User: What surface does this minibinder cover on the flagellar protein FliT from a Burkholderiaceae bacterium?

Target: MPVFEDASDPGAPILGQYREIESAAAVMLQAARAGDWARVARIEHAIRELATRLDGADPLRRLDPGQRRERLRIVRRLLSIDAEVRHLADPASLQLDRLFALPRAAGGPLAGAA

Starting binder: MRERVVEEVANRYFDRLERRLKRRGRRRNPRPVKRAIRALKRWRRRFNEAAESGAPSRREIRRAMIPSELFVVAILALIDEREERRRERRR

Predicted complex (target, then binder):
């Protein structure tokens, strides 16, 4: 029995799209931490395709309050991941890490977020 | 020559992201949209400085661009959330 229950919850596909982006972003962060920038680039391309599917509709109207809260949690995690990947991608930050052998994942504000 | 083609492609990508932010952020340019556009312009400037500083590889150029897609997705989603909360309060 293929997909036959999506129509009964219009918010589930929308939330699923955010979860796909979150999952891809988490894998991209692991690739960035490992220095595998070719893999980061491939995943970014996949994220761009997923993000394009979110354009257009008014998705908040279709979400119940719990789904809306989960969407917001995902969005905040995306910003955190973006901050860390961008920090790791910064050439000046990358040189600094090598020089001092510092752990990545500072957890605070982005180096490039000024 | 190769470097100029890569730079042109990358700057078209930045232009596309900025247009997405402006389209979704409305003509009034609410504060989160303005902040997002400034952040995108800062990353664009860093990319262009890297391109001018020597001969950044395609890999280095991709690295400078990659984080901005998540940023655009997240900022647009937060703008939608703030607008919906505002509508709910005006009822």
């Amino acid at each position: 029995m293929p997909v036959f229950e999506d129509a009964s919850d219009p918010g589930a596909p929308i939330l699923g799209q955010y979860r796909e982006i979150e999952s891809a972003a988490a894998v991209m962060l692991q690739a960035a931490r490992a220095g595998d920038w070719a893999r980061v680039a491939r995943i970014e391309h996949a994220i761009r395709e997923l993000a394009t599917r979110l354009d257009g509709a008014d998705p908040l109207r279709r979400l119940d309050p719990g789904q809306r809260r989960e969407r917001l949690r995902i969005v905040r995690r995306l910003l955190s991941i973006d901050a860390e990947v961008r920090h790791l991608a910064d050439p000046a930050s990358l040189q600094l890490d090598r020089l001092f052998a510092l752990p990545r994942a500072a957890g605070g504000p982005l180096a490039g977020a000024a | 020559m190769r470097e100029r083609v890569v730079e042109e492609v990358a700057n078209r990508y930045f232009d596309r992201l900025e247009r997405r932010l402006k389209r979704r952020g409305r003509r009034r340019n609410p504060r989160p949209v303005k902040r997002a556009i400034r952040a995108l312009k800062r990353w664009r400037r860093r990319f262009n400085e890297a391109a001018e500083s020597g001969a950044p590889s395609r890999r280095e150029i991709r690295r400078a661009m990659i984080p901005s897609e998540l940023f655009v997705v997240a900022i647009l989603a937060l703008i939608d959330e703030r607008e919906e909360r505002r509508r709910e309060r005006r009822r």

Advisor: It covers a largely helical face, where the target's hydrophobic Ile47, Val75 and Leu79 lie among charged residues such as Asp55, Arg68, Asp82 and Arg86. The binder's third helix makes most of the contacts. All structures and binding changes here come from computation, not experiment.

User: What does R42M/R46H/P67W do?

Advisor: In binder helix 2, Arg42 has no lasting contact and Arg46 forms a salt bridge with target Asp90. Pro67, in helix 3, rests on target Val85 and Arg86. Predicted binding is reduced. The design has no reliable placement, so I cannot separate losing the arginine's charge from adding tryptophan's bulk.

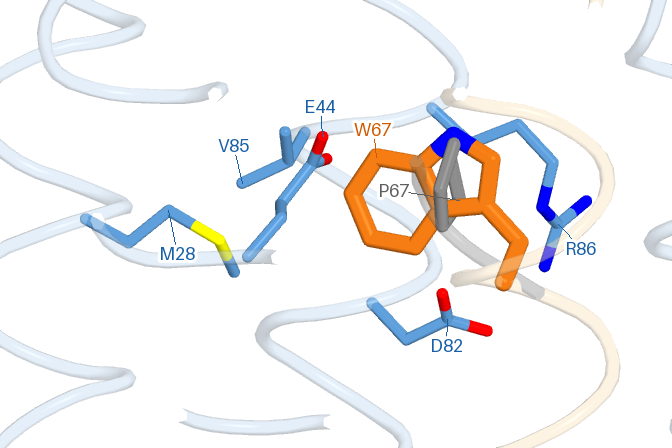
P67W near target Asp82, Val85 and Arg86, with the old side chain gray, the new one orange and target residues blue. Dashes in these pictures mark polar contacts in a single prediction; the text counts only contacts that most of the models share.

User: And R63M/P67E/D80Y?

Advisor: Besides Pro67, this changes two binder residues in helix 3: Arg63, against target Trp37 and Leu94, and Asp80, grazing target Leu60 and Arg71. The design has reduced predicted binding. Its placement is uncertain, and no single swap can be blamed.

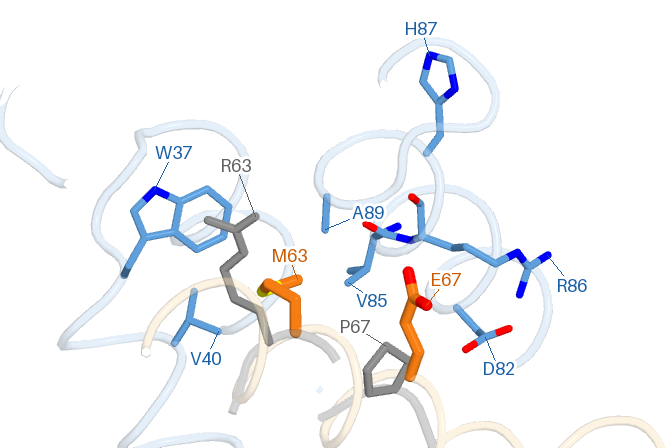
P67E and R63M with target Trp37, Asp82 and Arg86.

User: What about E84D alone?

Advisor: Binder Glu84, in helix 3, lies against target Leu60 and Arg68. Predicted binding is essentially unchanged. The binder shifts, and the shorter aspartate keeps touching target Arg68 while pairing with Arg71, perhaps offsetting contacts lost elsewhere. The swap is not kept.

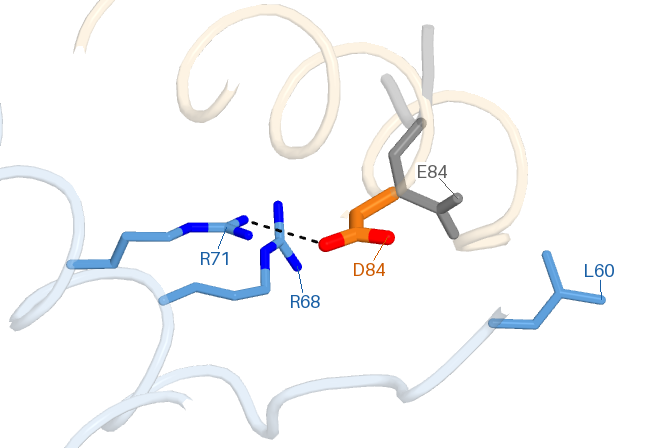
E84D with target Leu60, Arg68 and Arg71.

User: How does R63A fare?

Advisor: It removes the long binder side chain touching target Trp37 and Leu94, leaving predicted binding about the same. In a shifted pose, alanine meets target Trp37 and Ala89, suggesting that arginine is dispensable here. The starting binder remains the parent sequence.

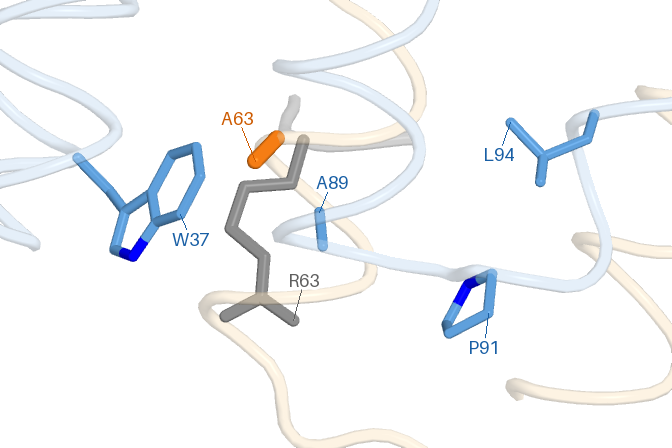
R63A with target Trp37, Ala89 and Leu94.

User: And R63Q/F71A?

Advisor: Binder Arg63 changes along with Phe71, which brushes target Leu79, Asp82 and Arg86 from helix 3. Predicted binding is reduced, with no dependable pose. Since position 63 tolerates alanine, losing the ring is a plausible cause, though glutamine is untested alone.

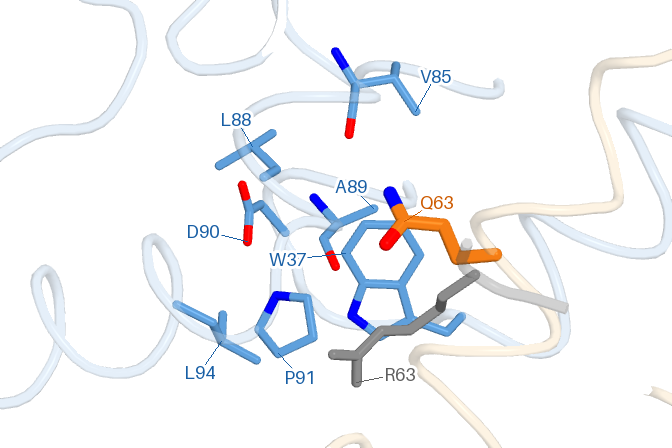
R63Q laid onto the parent's pose, with target Trp37, Ala89 and Leu94.

User: What happens with R16E/I66R?

Advisor: Binder Arg16, in helix 1, sits near the similarly charged target Arg48, while Ile66, in helix 3, contacts target Val40, Ala41 and Glu44. The pair reduces predicted binding. The new contacts are unresolved, but arginine may suit that partly nonpolar patch poorly.

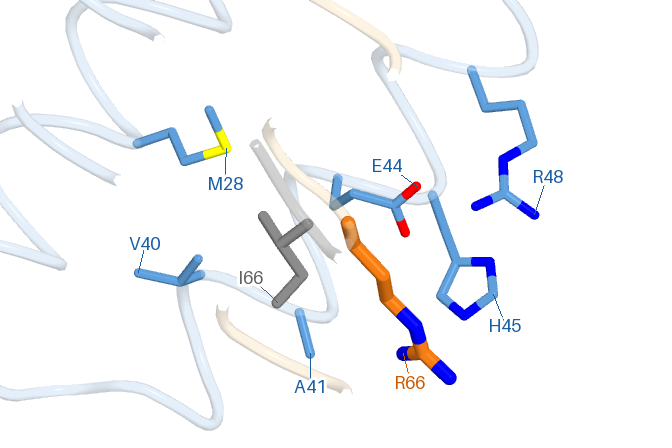
I66R with target Val40, Ala41, Glu44 and Arg48.

User: And F71N/E88Q?

Advisor: Binder Phe71 makes only light contact, while Glu88, farther along helix 3, pairs with target Arg68. Here predicted binding is reduced. No clear pose emerges; removing the ring, the charge or both could be responsible.

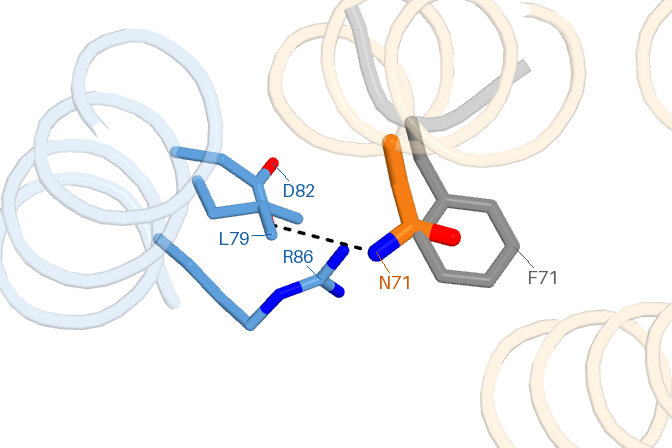
F71N with target Leu79, Asp82 and Arg86.

User: What does R23H change?

Advisor: Binder Arg23, in helix 1, just reaches target Asp55. Predicted binding is effectively unchanged. Histidine finds no lasting partner, so this position seems peripheral, and the parent sequence stays.

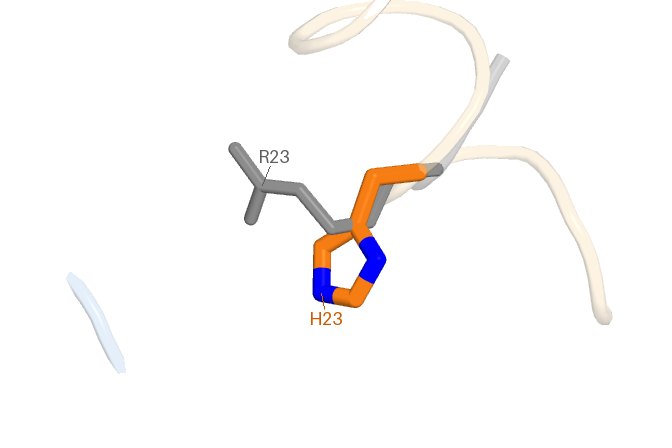
R23H, with the old binder laid onto the new pose and no target residue close enough to draw.

User: How about R16W/R46K?

Advisor: These binder arginines face target Arg48 and Asp90, respectively. Swapping both reduces predicted binding. Lysine keeps the positive charge, but without a trustworthy pose I cannot tell whether the salt bridge survives or the tryptophan fits.

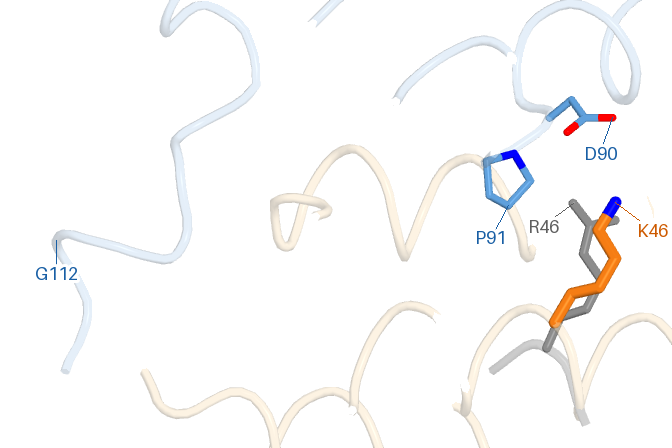
R46K with target Asp90, Pro91 and Gly112.

User: And R23K/W43F/E69A?

Advisor: Binder Arg23 grazes target Asp55, Trp43 in helix 2 leans on target Arg86, and Glu69 in helix 3 touches target Glu44 and Arg48. Predicted binding is reduced, and the placement is unclear. Any relief of repulsion between the glutamates is apparently outweighed.

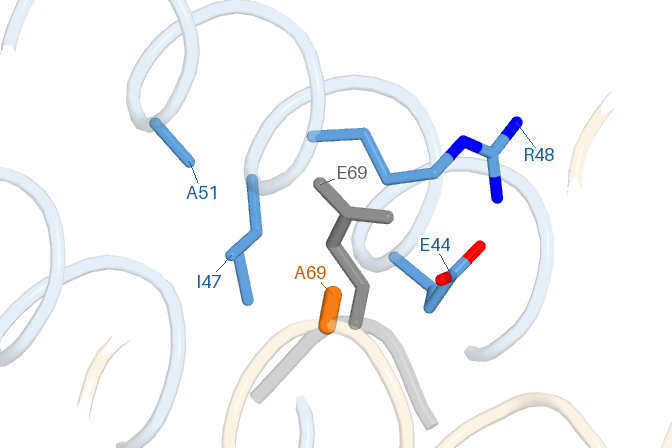
E69A with target Glu44, Arg48 and Ala51.

User: What about Y13F?

Advisor: Binder Tyr13, in helix 1, skims target Glu44. Removing its hydroxyl leaves predicted binding roughly unchanged. Phenylalanine has no persistent contact, and the shifted binder loses its salt bridge to target Asp90, suggesting that neither interaction is essential. The swap is not retained.

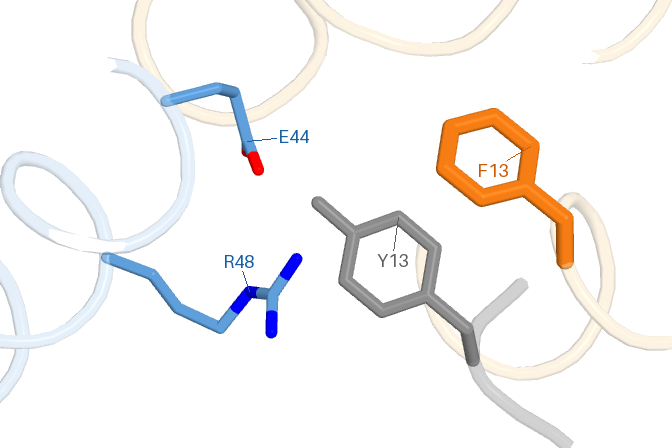
Y13F with target Glu44 and Arg48.

User: And R42W/A77D?

Advisor: Binder Arg42 has no regular partner. Ala77, in helix 3, sits against target Val75 and makes a backbone hydrogen bond with target Arg71. The result is reduced predicted binding. The pose is undetermined, but burying a charge beside valine could be costly.

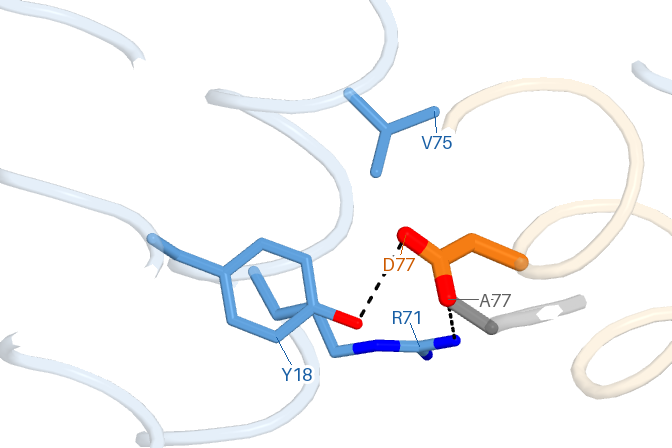
A77D with target Tyr18, Arg71 and Val75.

User: How does F71Y/D80W/R85D do?

Advisor: Binder Phe71 and Asp80 touch the target lightly, and Arg85, also in helix 3, lies near the positive target Arg68. Predicted binding is reduced. Although the charge reversal looks complementary, there is no reliable structure to explain the result.

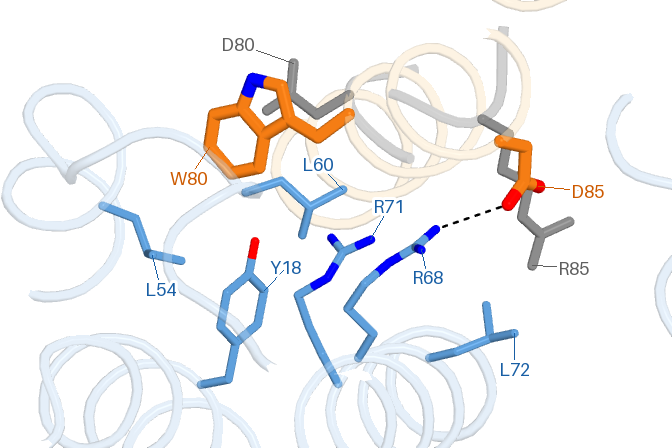
D80W and R85D with target Leu60, Arg68 and Arg71.

User: And Y13Q/K34R/F71Y?

Advisor: Binder Tyr13 skims target Glu44, Lys34 in helix 2 has no stable contact, and Phe71 brushes target Leu79, Asp82 and Arg86. Predicted binding is improved, and this becomes the parent sequence. Binder Gln13 lightly meets target Glu44, His45 and Arg48, Tyr71 grazes target Leu79 and Asp82, and binder Arg34 stays free. The pose shifts, adding a backbone hydrogen bond between binder Glu69 and target Glu44. That resettling may explain the gain, but no individual swap can take credit.

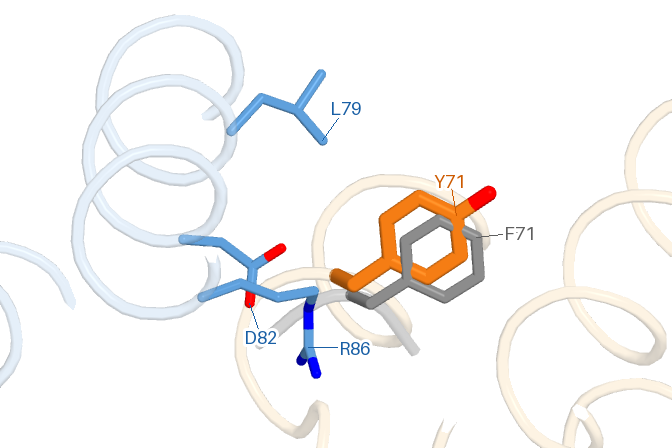
F71Y with target Leu79, Asp82 and Arg86.

User: What does P67E do on this parent?

Advisor: Binder Pro67 now only brushes target Glu44 and Arg86. Predicted binding is greatly reduced, with no credible pose. Glutamate may be repelled by the nearby target Glu44 and Asp82, which would also fit the earlier design containing this swap.

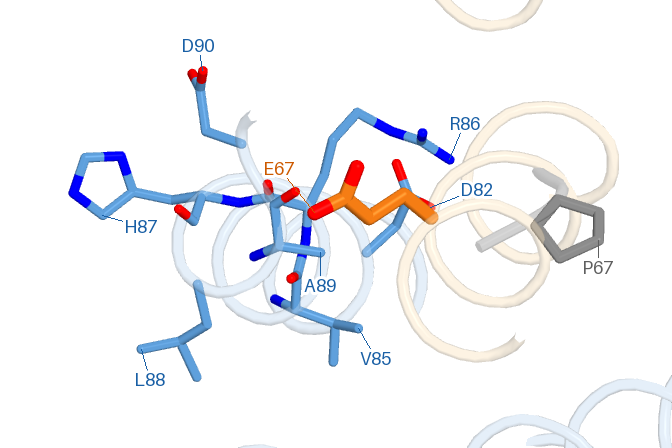
P67E laid onto the parent's pose, with target Asp82, Val85 and Arg86.

User: And A39T/V73I?

Advisor: Binder Ala39, in helix 2, has no consistent contact, while Val73, in helix 3, rests against target Ile21 and Ala51. The pair improves predicted binding, and both swaps join the parent sequence. Threonine stays off the target, isoleucine keeps valine's partners, and binder Glu60 gains a salt bridge to target Arg98. Fuller hydrophobic packing may help, although neither swap is tested alone.

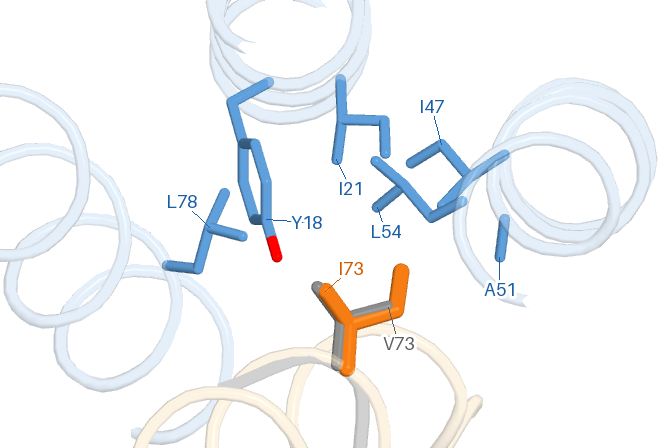
V73I with target Tyr18, Ile21, Ala51 and Leu54.

User: What about P67H?

Advisor: In this parent, binder Pro67 contacts target Val85 and makes a backbone hydrogen bond with target Arg86. Predicted binding is greatly improved, and the swap is carried forward. Histidine hydrogen-bonds to target Asp82 and Arg86 and lies against target Phe100. Its compact ring can both donate and accept hydrogen bonds, which probably suits this site better than negative glutamate or bulky tryptophan. The binder also shifts: its Arg16 and Arg27 gain salt bridges to target Asp55 and Asp58, while the one to target Asp90 is lost.

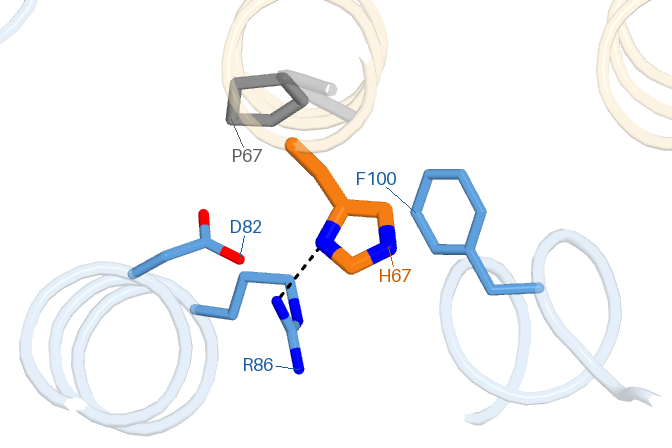
P67H with target Asp82, Arg86 and Phe100, the old binder laid onto the new pose.

User: And R35W/E60D/R62V?

Advisor: Binder Arg35, in helix 2, hydrogen-bonds to the backbone of target Gly112. In binder helix 3, Glu60 grazes target Ser93, Gln95 and Leu96, and Arg62 touches target Ala41. This design shows sharply reduced predicted binding. Binder Trp35 and Asp60 hold no contacts, and its Val62 meets target Ala89. The shifted pose also loses the salt bridges from binder Arg16 and Arg27, so the cost probably extends beyond the swapped sites.

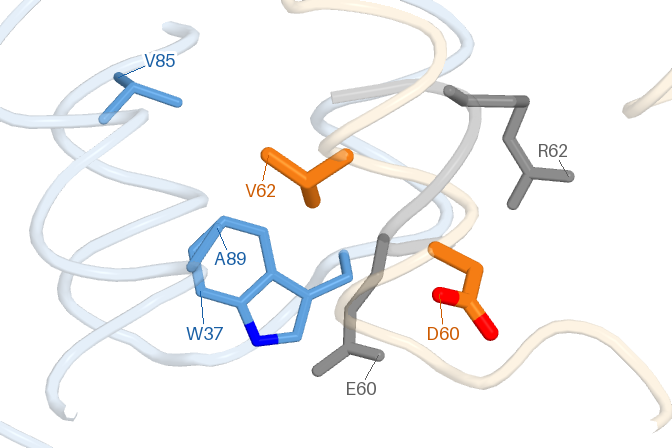
R62V and E60D with target Trp37, Val85 and Ala89, the old binder laid onto the new pose.

User: How about W43R/A64V?

Advisor: Binder Trp43 now lies against target Phe100 and Leu102, and Ala64, in helix 3, touches the same phenylalanine. Predicted binding is reduced. In a shifted pose, arginine pairs with target Asp82 but sits against the positive target Arg86, while valine meets target Trp37 and Val40. New charge pairs apparently cannot make up for the lost hydrophobic packing and salt bridges.

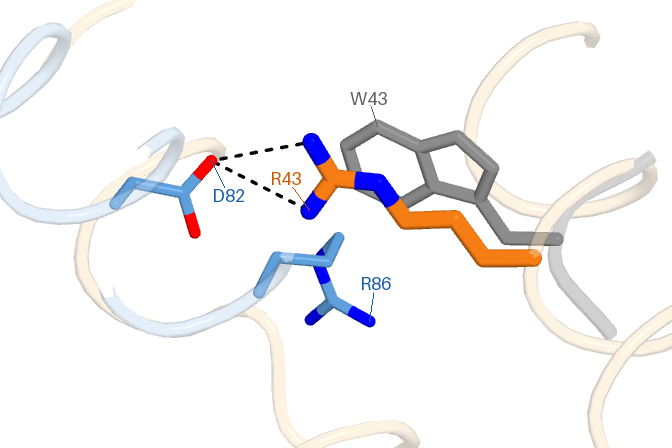
W43R with target Asp82 and Arg86, the old binder laid onto the new pose.

User: Which design is best overall?

Advisor: The one carrying Y13Q/K34R/A39T/P67H/F71Y/V73I. Its predicted binding is greatly improved over the start, and its interface is modelled with confidence.

Final binder: MRERVVEEVANRQFDRLERRLKRRGRRRNPRPVRRAIRTLKRWRRRFNEAAESGAPSRREIRRAMIHSELYVIAILALIDEREERRRERRR

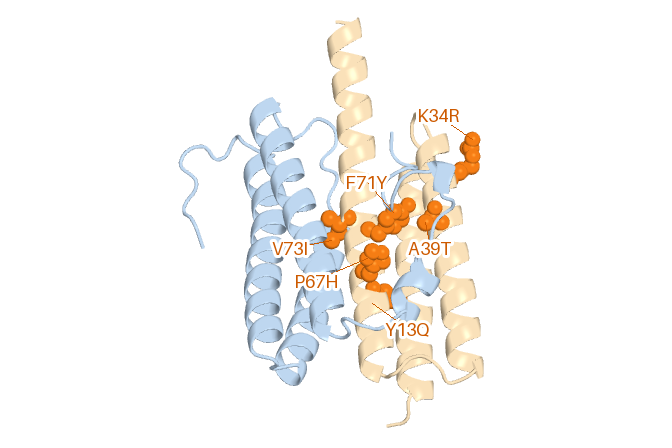
The final complex, with the target pale blue, the binder pale orange and side chains that differ from the start as orange spheres.

User: What does this target want from a binder?

Advisor: The predictions most clearly favor histidine at binder position 67, linking target Asp82 and Arg86 beside Phe100. Around it they favor a nonpolar helical face: binder Ile66, Leu70, Ile73 and Ala74 cover target Ile47, Leu78, Tyr18 and Leu79, respectively. Binder Trp43 and Ala64 hold target Phe100, while binder Ile75 and Leu78 meet the target's tail at Leu110 and Ala113.

At the edges they favor complementary charges, with binder Arg16, Arg20 and Arg27 facing target Asp55 and Asp58, and binder Asp80, Glu81 and Glu88 facing target Arg68 and Arg71.

They argue against glutamate at binder position 67. More tentatively, because these swaps come in combinations, they disfavor tryptophan there, charges at 43, 66 or 77, and losing the aromatic ring at 71.